The target is an actinomycete protein annotated as "polyketide cyclase / dehydrase and lipid transport", and the sequence used may represent a single domain. Its binding site lies mostly on strands and adjoining loops, where exposed nonpolar side chains sit among arginines and glutamates.

Target sequence: MERPPWVRSVSPPRRVWVQVRRLLRPGVDDYGPRNSAALRVEPEVPGMLHEWIQREEGGWLGMVTVQLVSADEQWSLTVTIPVPAHLIRRRGMTRRDRLRDERRTHG

Starting binder, a nanobody (VHH) of 117 residues: QLQLVESGGGLVQAGGSMRLSCAASGSISNYIMGWHRQAPGKQRELVAAIWLDLAEFDDSVKGRFTISRDNTKNTVYLQMNSLKVEDTAVYYCARFRGSYSGSGNYWGQGTQVTVSS

A model of the two together, with the target as the first chain:
């Protein structure tokens, strides 16, 4: 079955970094006492990108498998979530990939 | 503060094998773990990484090296087979945050691997 052009598979899944802190920003009134047993939201986490899905308004969402971890590291949850494209960047092993990653982190 | 301690290095003949270990003072199960190496006069290079038991390797070691971890022992292993003289380097274990080269990463002190012809 041919896929529609607004749903695009990524095969093999691509290694990425996801800016989860920007994705999961709390609302104004969502702050309270620190709880080390609750979810820690790192600035970025590793992920595996499986698929691109276009929004009705345009723009692309990446379906990315990530691991969410409690602050005390006593529990974790592996999930696949939609992530806006601007919060995803390539994750690679080569010297070129590392230099590219550093430019994006600083830029 | 997380500490990473490498062990298992030494002298080995070309074509031989060696297994490096990296013991962490804290949990590693939720992080990318990996190994860098630095040969004399060269820049440090990432050679292997593992996340969710998914391994990735630099092309220079692919097929010869494997990486694994034991989360119950907070230990990462690098198995090096078919060693070549150009594999001679100090090998560093790392726990990564955000990028492979960022300041938020933790590094071990390194273990020397010397491959003789």
């Amino acid at each position: 079955m041919e896929r529609p052009p607004w749903v695009r598979s990524v095969s093999p899944p691509r290694r990425v970094w996801v800016q989860v802190r920007r994705l999961l920003r709390p609302g104004v009134d969502d702050y309270g006492p620190r709880n080390s047993a609750a979810l820690r939201v790192e600035p970025e986490v590793p992920g595996m990108l499986h698929e691109w899905i276009q929004r009705e308004e345009g723009g692309w969402l990446g379906m990315v498998t990530v691991q969410l971890v409690s602050a005390d590291e006593q529990w974790s949850l592996t999930v696949t979530i939609p992530v806006p494209a601007h919060l995803i960047r390539r994750r690679g092993m080569t010297r070129r990939d590392r230099l590219r990653d550093e430019r994006r982190t600083h830029g | 503060q997380l500490q990473l301690v490498e062990s298992g290095g030494g002298l080995v003949q070309a074509g031989g094998s060696m297994r490096l270990s990296c013991a962490a003072s804290g949990s590693i199960s939720n992080y990318i773990m990996g190994w860098h190496r630095q040969a004399p006069g060269k820049q440090r290079e990432l050679v292997a990484a593992i996340w969710l038991d998914l391994a990735e390797f630099d092309d220079s070691v692919k097929g010869r090296f494997t990486i694994s971890r034991d989360n119950t022992k907070n230990t990462v292993y690098l198995q090096m087979n078919s060693l070549k003289v150009e594999d001679t380097a100090v090998y560093y274990c790392a726990r990564f945050r955000g990028s492979y080269s960022g300041s938020g990463n933790y590094w071990g002190q390194g273990t020397q691997v010397t491959v003789s012809s």

All structures and binding outcomes described here were computed, not measured. Residues are numbered sequentially along each chain, without an antibody numbering scheme.

In the starting complex, the binder's CDR1 lay against target Q67, V69 and E73, its CDR2 met R15 and the P46–M48 stretch, and its CDR3 reached E42 and R91. Each candidate was made by changing the running best, initially the starting binder.

## Candidate 1: Y100→A

With Y100→A introduced in CDR3, predicted affinity fell sharply. The tyrosine had formed a hydrogen bond with target R91, which an alanine side chain cannot do. The candidate could not be placed reliably on the target, so that explanation remained an inference. Y100 was kept.

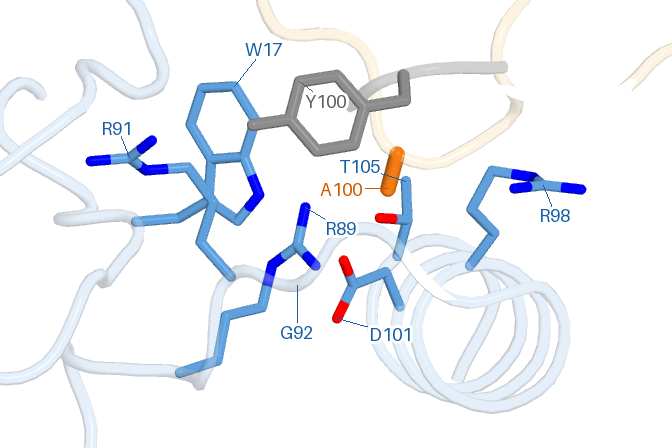
Y100→A laid onto the earlier pose, with the old side chain in gray, the new one in orange and target residues, including R91, G92 and R98, in blue. Only one of the repeated predictions is pictured each time, with dashes for its possible hydrogen bonds; a bond that most other predictions lack is treated as absent in the text.

## Candidate 2: L54→W

L54→W in CDR2 was predicted to improve binding, and the candidate became the running best. Both residues rested against target M48, but the broad indole probably covered the flexible methionine better. Binder L52 also gained contact with target Q67, while binder N30 stopped packing there and binder A55 lost its backbone hydrogen bond to target R15.

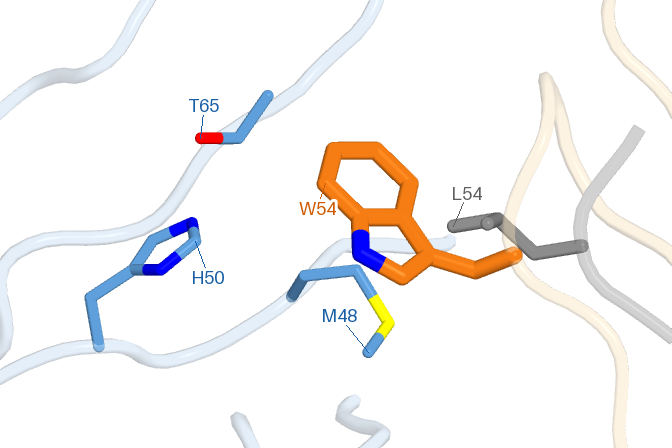
L54→W beside target M48, H50 and T65.

## Candidate 3: S29→R

The computed effect of S29→R in CDR1 was favorable, and the change was carried forward. Serine and arginine each only grazed target Q67, so direct contacts did not explain the gain. Longer-range attraction to target E73 was one possibility.

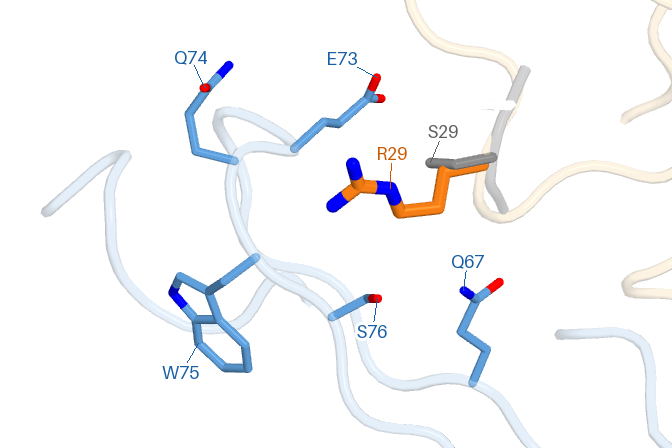
S29→R near target Q67, E73 and S76.

## Candidate 4: N30→G and W54→Y

With N30→G and W54→Y introduced, modelled affinity rose, and both entered the running best. Binder N30 had leaned on target V69, whereas G30 made a backbone hydrogen bond to target Q67, perhaps because glycine let CDR1 settle closer. Y54 preserved the aromatic contact with target M48 but lacked one with P13 that W54 had made in the preceding design. Neither change could be credited alone.

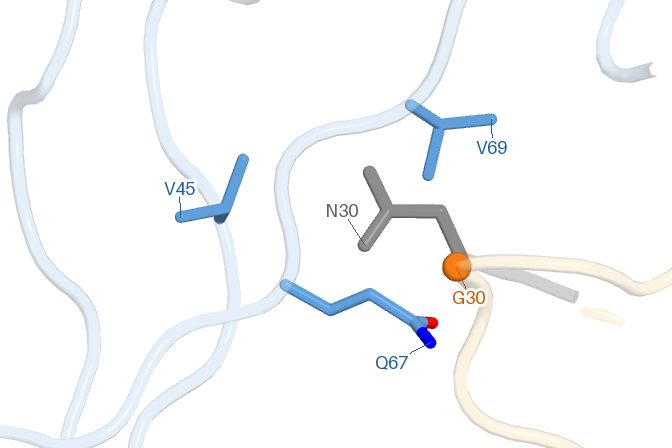
N30→G with target V45, Q67 and V69.

## Candidate 5: Y31→H and E56→R

Together, Y31→H and E56→R were predicted to make binding far worse, and neither was kept. Binder Y31 had hydrogen-bonded to target R40 and E73, while E56 had formed a salt bridge with target R15 and a hydrogen bond to the M93 backbone. No dependable arrangement emerged for the candidate. Repulsion between the new arginine and R15 was plausible, although the shorter reach of histidine could also have contributed.

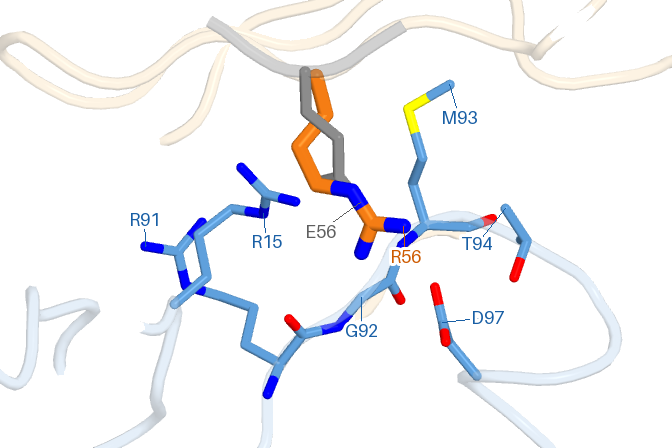
E56→R laid onto the earlier pose, near target R15, M93 and D97.

## Candidate 6: A55→P

A55→P in CDR2 had no appreciable effect on predicted binding. Alanine had made only marginal contact with target R15, whereas the proline backbone formed a hydrogen bond to it. The loop apparently tolerated the more rigid residue, but the bond brought no net benefit and A55 stayed.

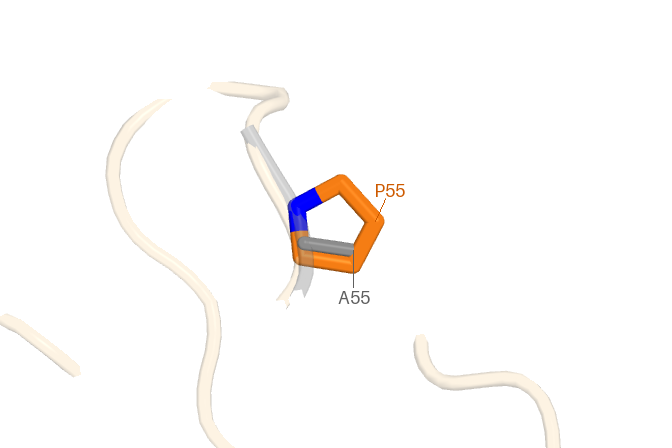
A55→P, with no target residue near enough to be drawn.

## Candidate 7: G30→K

On introduction of G30→K, computed affinity fell. Lysine formed salt bridges with target E42 and E73 and touched V69, but it sat near the positive R40 and lacked the backbone bond to Q67. Binder S27 gained a hydrogen bond to target E73, while binder R29 lost contact with target S76. Repulsion and a disturbed loop fit seemed to outweigh the new bonds, and G30 was retained.

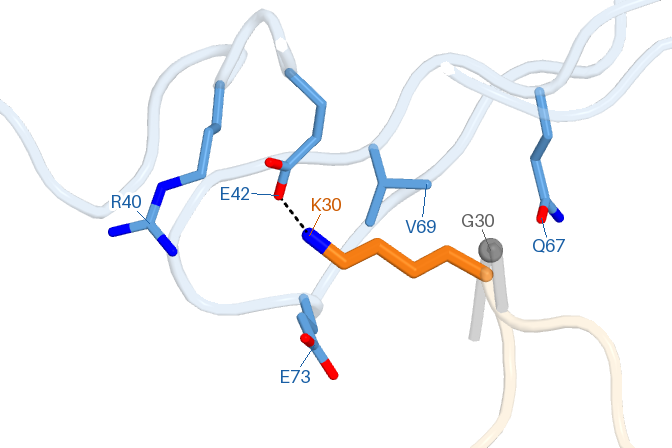
G30→K among target R40, E42, Q67, V69 and E73.

## Candidate 8: W51→F

W51→F in CDR2 left the nanobody predicted to bind about as well as before, and it was not adopted. The smaller ring still covered target P46, G47 and M48 but no longer reached V66 or Q67. Binder Y54 gained contact with target P13, and binder R95 formed a salt bridge with target E73. Either these gains compensated, or covering P46–M48 was the ring's main contribution.

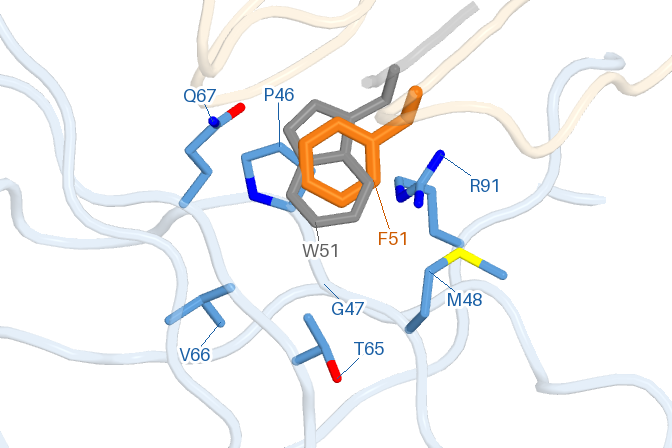
W51→F with target P46, G47, M48, V66 and Q67.

## Candidate 9: Y31→W and L52→W

The pairing of Y31→W with L52→W was strongly unfavorable for modelled binding and was dropped. W31 scarcely met target E73, having lost the tyrosine's hydrogen bonds to R40 and E73. Binder position 52 exchanged contact with target Q67 for T65 and T78, and binder R95 gained a salt bridge to E73. The lost hydrogen bonds were a likely cost, though the added bulk at 52 was not tested separately.

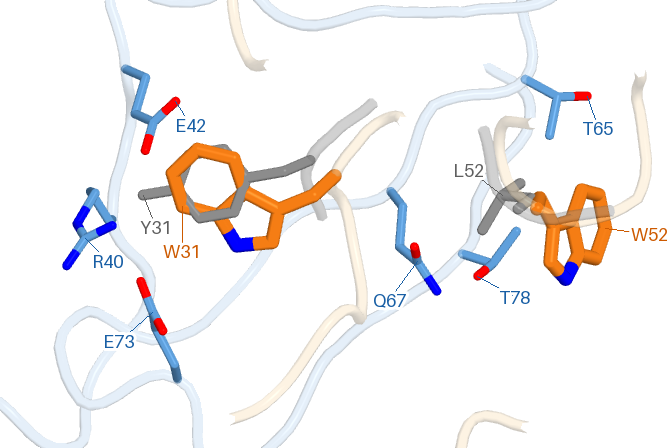
L52→W and Y31→W near target R40, T65, Q67, E73 and T78.

## Candidate 10: S27→G

With S27→G introduced in CDR1, expected affinity held steady. Serine had rested against target E73, and glycine engaged the same residue through a backbone hydrogen bond. One modest interaction appeared to replace another, and the running best kept S27.

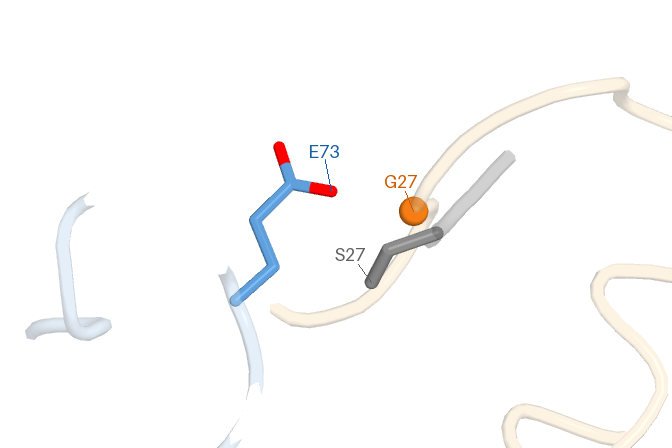
S27→G beside target E73.

## Candidate 11: G30→N and F57→Y

G30→N combined with F57→Y made predicted binding much weaker, and both were set aside. In place of the glycine backbone bond, N30 hydrogen-bonded to target Q67 and S76 and lay against V69, while binder R29 lost its S76 contact. Either ring at position 57 only brushed target M93. Asparagine may have displaced its neighbor, but an effect of Y57 on the binder itself could not be excluded.

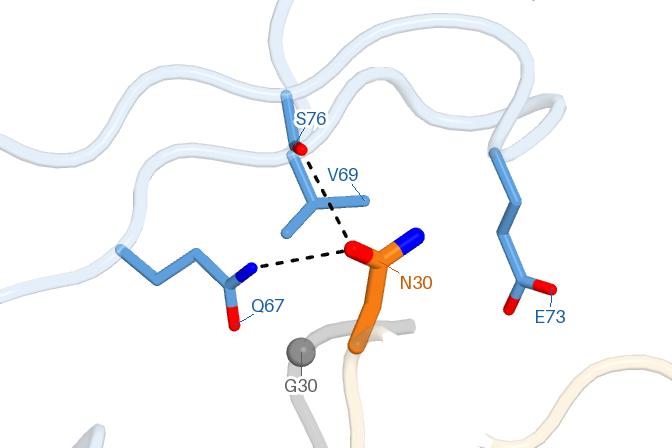
G30→N with target Q67, V69, E73 and S76.

## Candidate 12: S99→W and Y100→H

The computed effect of S99→W with Y100→H in CDR3 was highly unfavorable, and neither was carried forward. S99 had hardly reached target W17, whereas W99 spread across R15, V16, W17, P46 and M48 and hydrogen-bonded to the V16 backbone. H100 held no stable contact where tyrosine had covered target G92, M93 and R98. The binder also shifted, separating its I32 from target W17 and R91 and its framework L46 from M93. The new packing seemed to come at the expense of the existing interface.

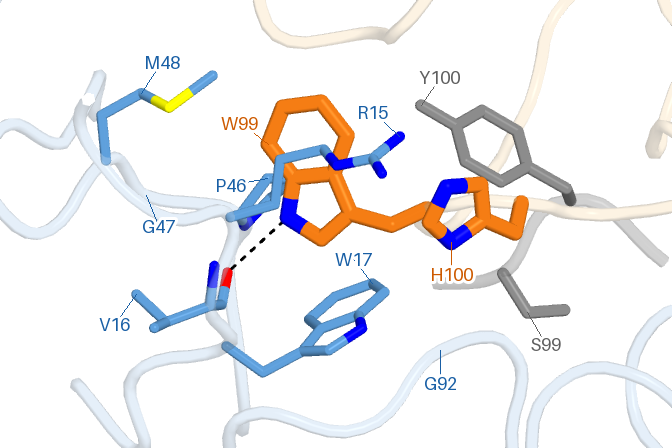
S99→W and Y100→H, with the old binder laid onto the new pose, near target R15, V16, W17, P46 and M48.

## Candidate 13: Y100→I

With Y100→I in place, predicted affinity declined, so tyrosine was retained. Isoleucine did not maintain the packing against target G92, M93 and R98, and binder R97 lost its salt bridge to target E42. Hydrophobicity alone appeared insufficient at a position that probably needed the reach of a flat, hydroxyl-bearing ring.

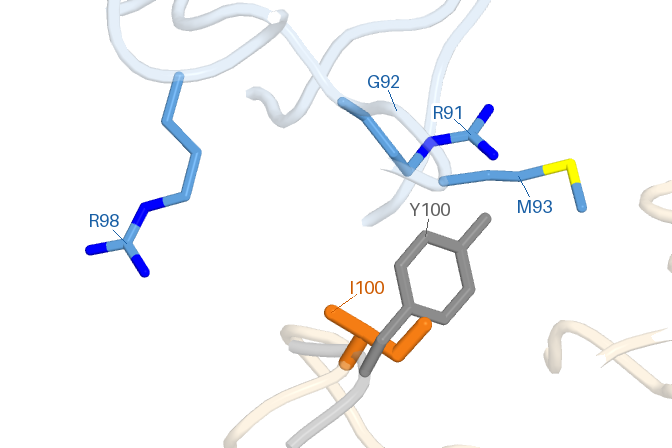
Y100→I beside target R91, G92, M93 and R98.

## Candidate 14: I32→E and E56→H

I32→E together with E56→H was expected to weaken binding greatly, and the running best stood. Binder I32 had nestled against target W17, P46 and R91, whereas E32 formed salt bridges with R15 and R91. H56 barely reached R15, forfeiting the glutamate's salt bridge and its M93 contacts, although binder Y100 gained a hydrogen bond to R15. The relocated charge apparently could not repay the combined losses, whose separate shares were unresolved.

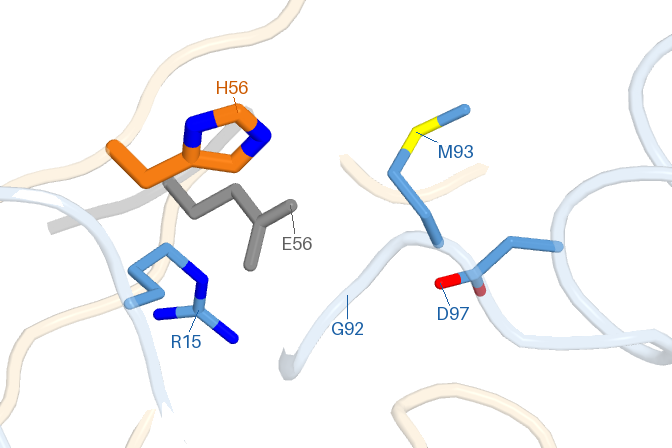
E56→H near target R15, G92, M93 and D97.

## Candidate 15: S99→G

S99→G was unfavorable for predicted binding and was not kept. Both residues made only glancing contact with target W17, but the neighboring binder Y100 lost its packing against target G92. Glycine may have loosened CDR3, which would imply that serine helped to position the tyrosine.

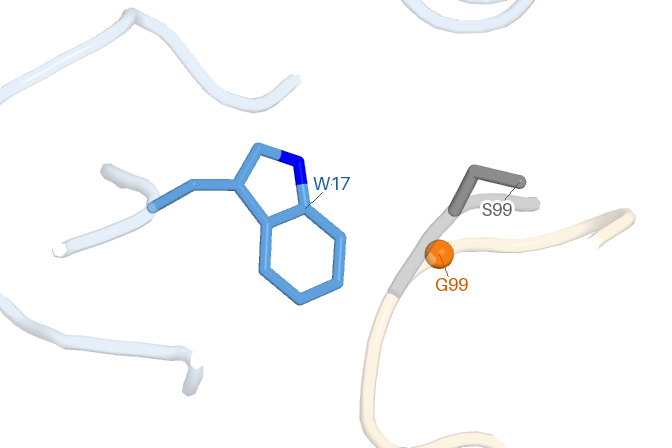
S99→G beside target W17.

## Candidate 16: G30→S and G98→I

With G30→S and G98→I introduced, modelled affinity dropped steeply, and both were discarded. S30 preserved the backbone bond to target Q67 and added contact with V69, yet binder R29 again left target S76. Binder position 98 only skimmed target W17, E44 and R89 before and after. These small differences did not explain so large a loss, although replacing either glycine could have strained its loop.

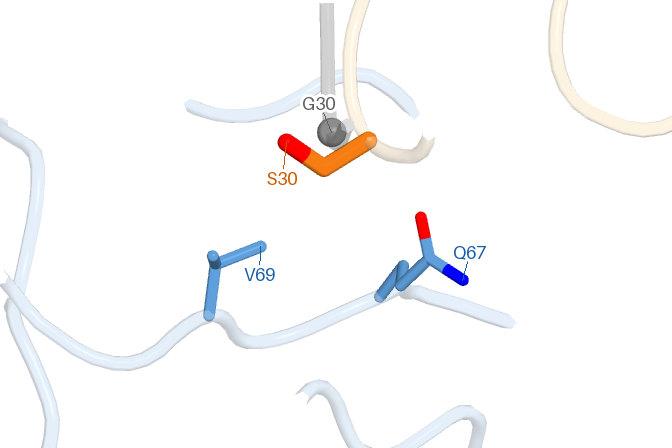
G30→S with target Q67 and V69.

## Overall best and target preferences

Candidate 4 was the best of the series. It differed from the start by S29→R, N30→G and L54→Y and was predicted to bind far better, with moderate confidence in the modelled interface.

Final binder sequence: QLQLVESGGGLVQAGGSMRLSCAASGSIRGYIMGWHRQAPGKQRELVAAIWLDYAEFDDSVKGRFTISRDNTKNTVYLQMNSLKVEDTAVYYCARFRGSYSGSGNYWGQGTQVTVSS

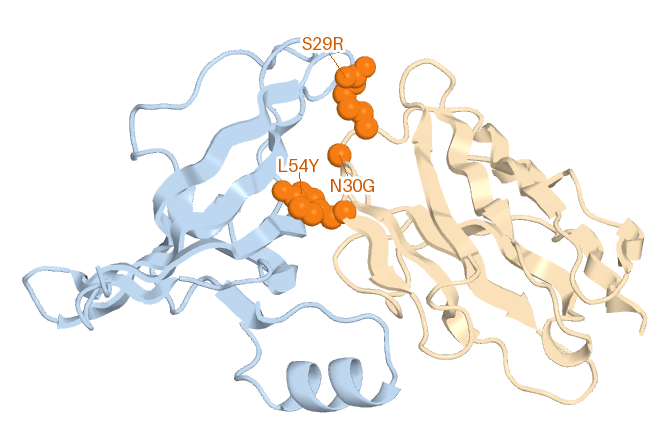
The whole final complex, with the target in pale blue, the binder in pale orange and the side chains that differ from the start as orange spheres.

In CDR1, the predictions favored arginine at 29 and glycine at 30. In the final complex, binder R29 lay against target V69 and S76 and hydrogen-bonded to the E73 backbone, and every replacement of G30 cost it the S76 contact. Tyrosine at 31 bridged target R40 and E73, while nonpolar I32 covered W17, P46 and R91.

In CDR2, the predictions favored aromatic rings at 51 and 54 over the target's P46–M48 stretch, with tryptophan or phenylalanine serving at 51, and glutamate at 56 facing target R15 and M93. Support for positions 31, 32 and 56 came only from contacts and paired changes. In CDR3, tyrosine at 100 was preferred to alanine or isoleucine against target G92, M93 and R98, and serine at 99 to glycine. Positions 27 and 55 tolerated the changes tried.

The predictions argued against adding a side chain at 30, removing the tyrosine at 100, or giving up established contacts for new ones. Several candidates gained salt bridges or broad packing and were still expected to bind worse.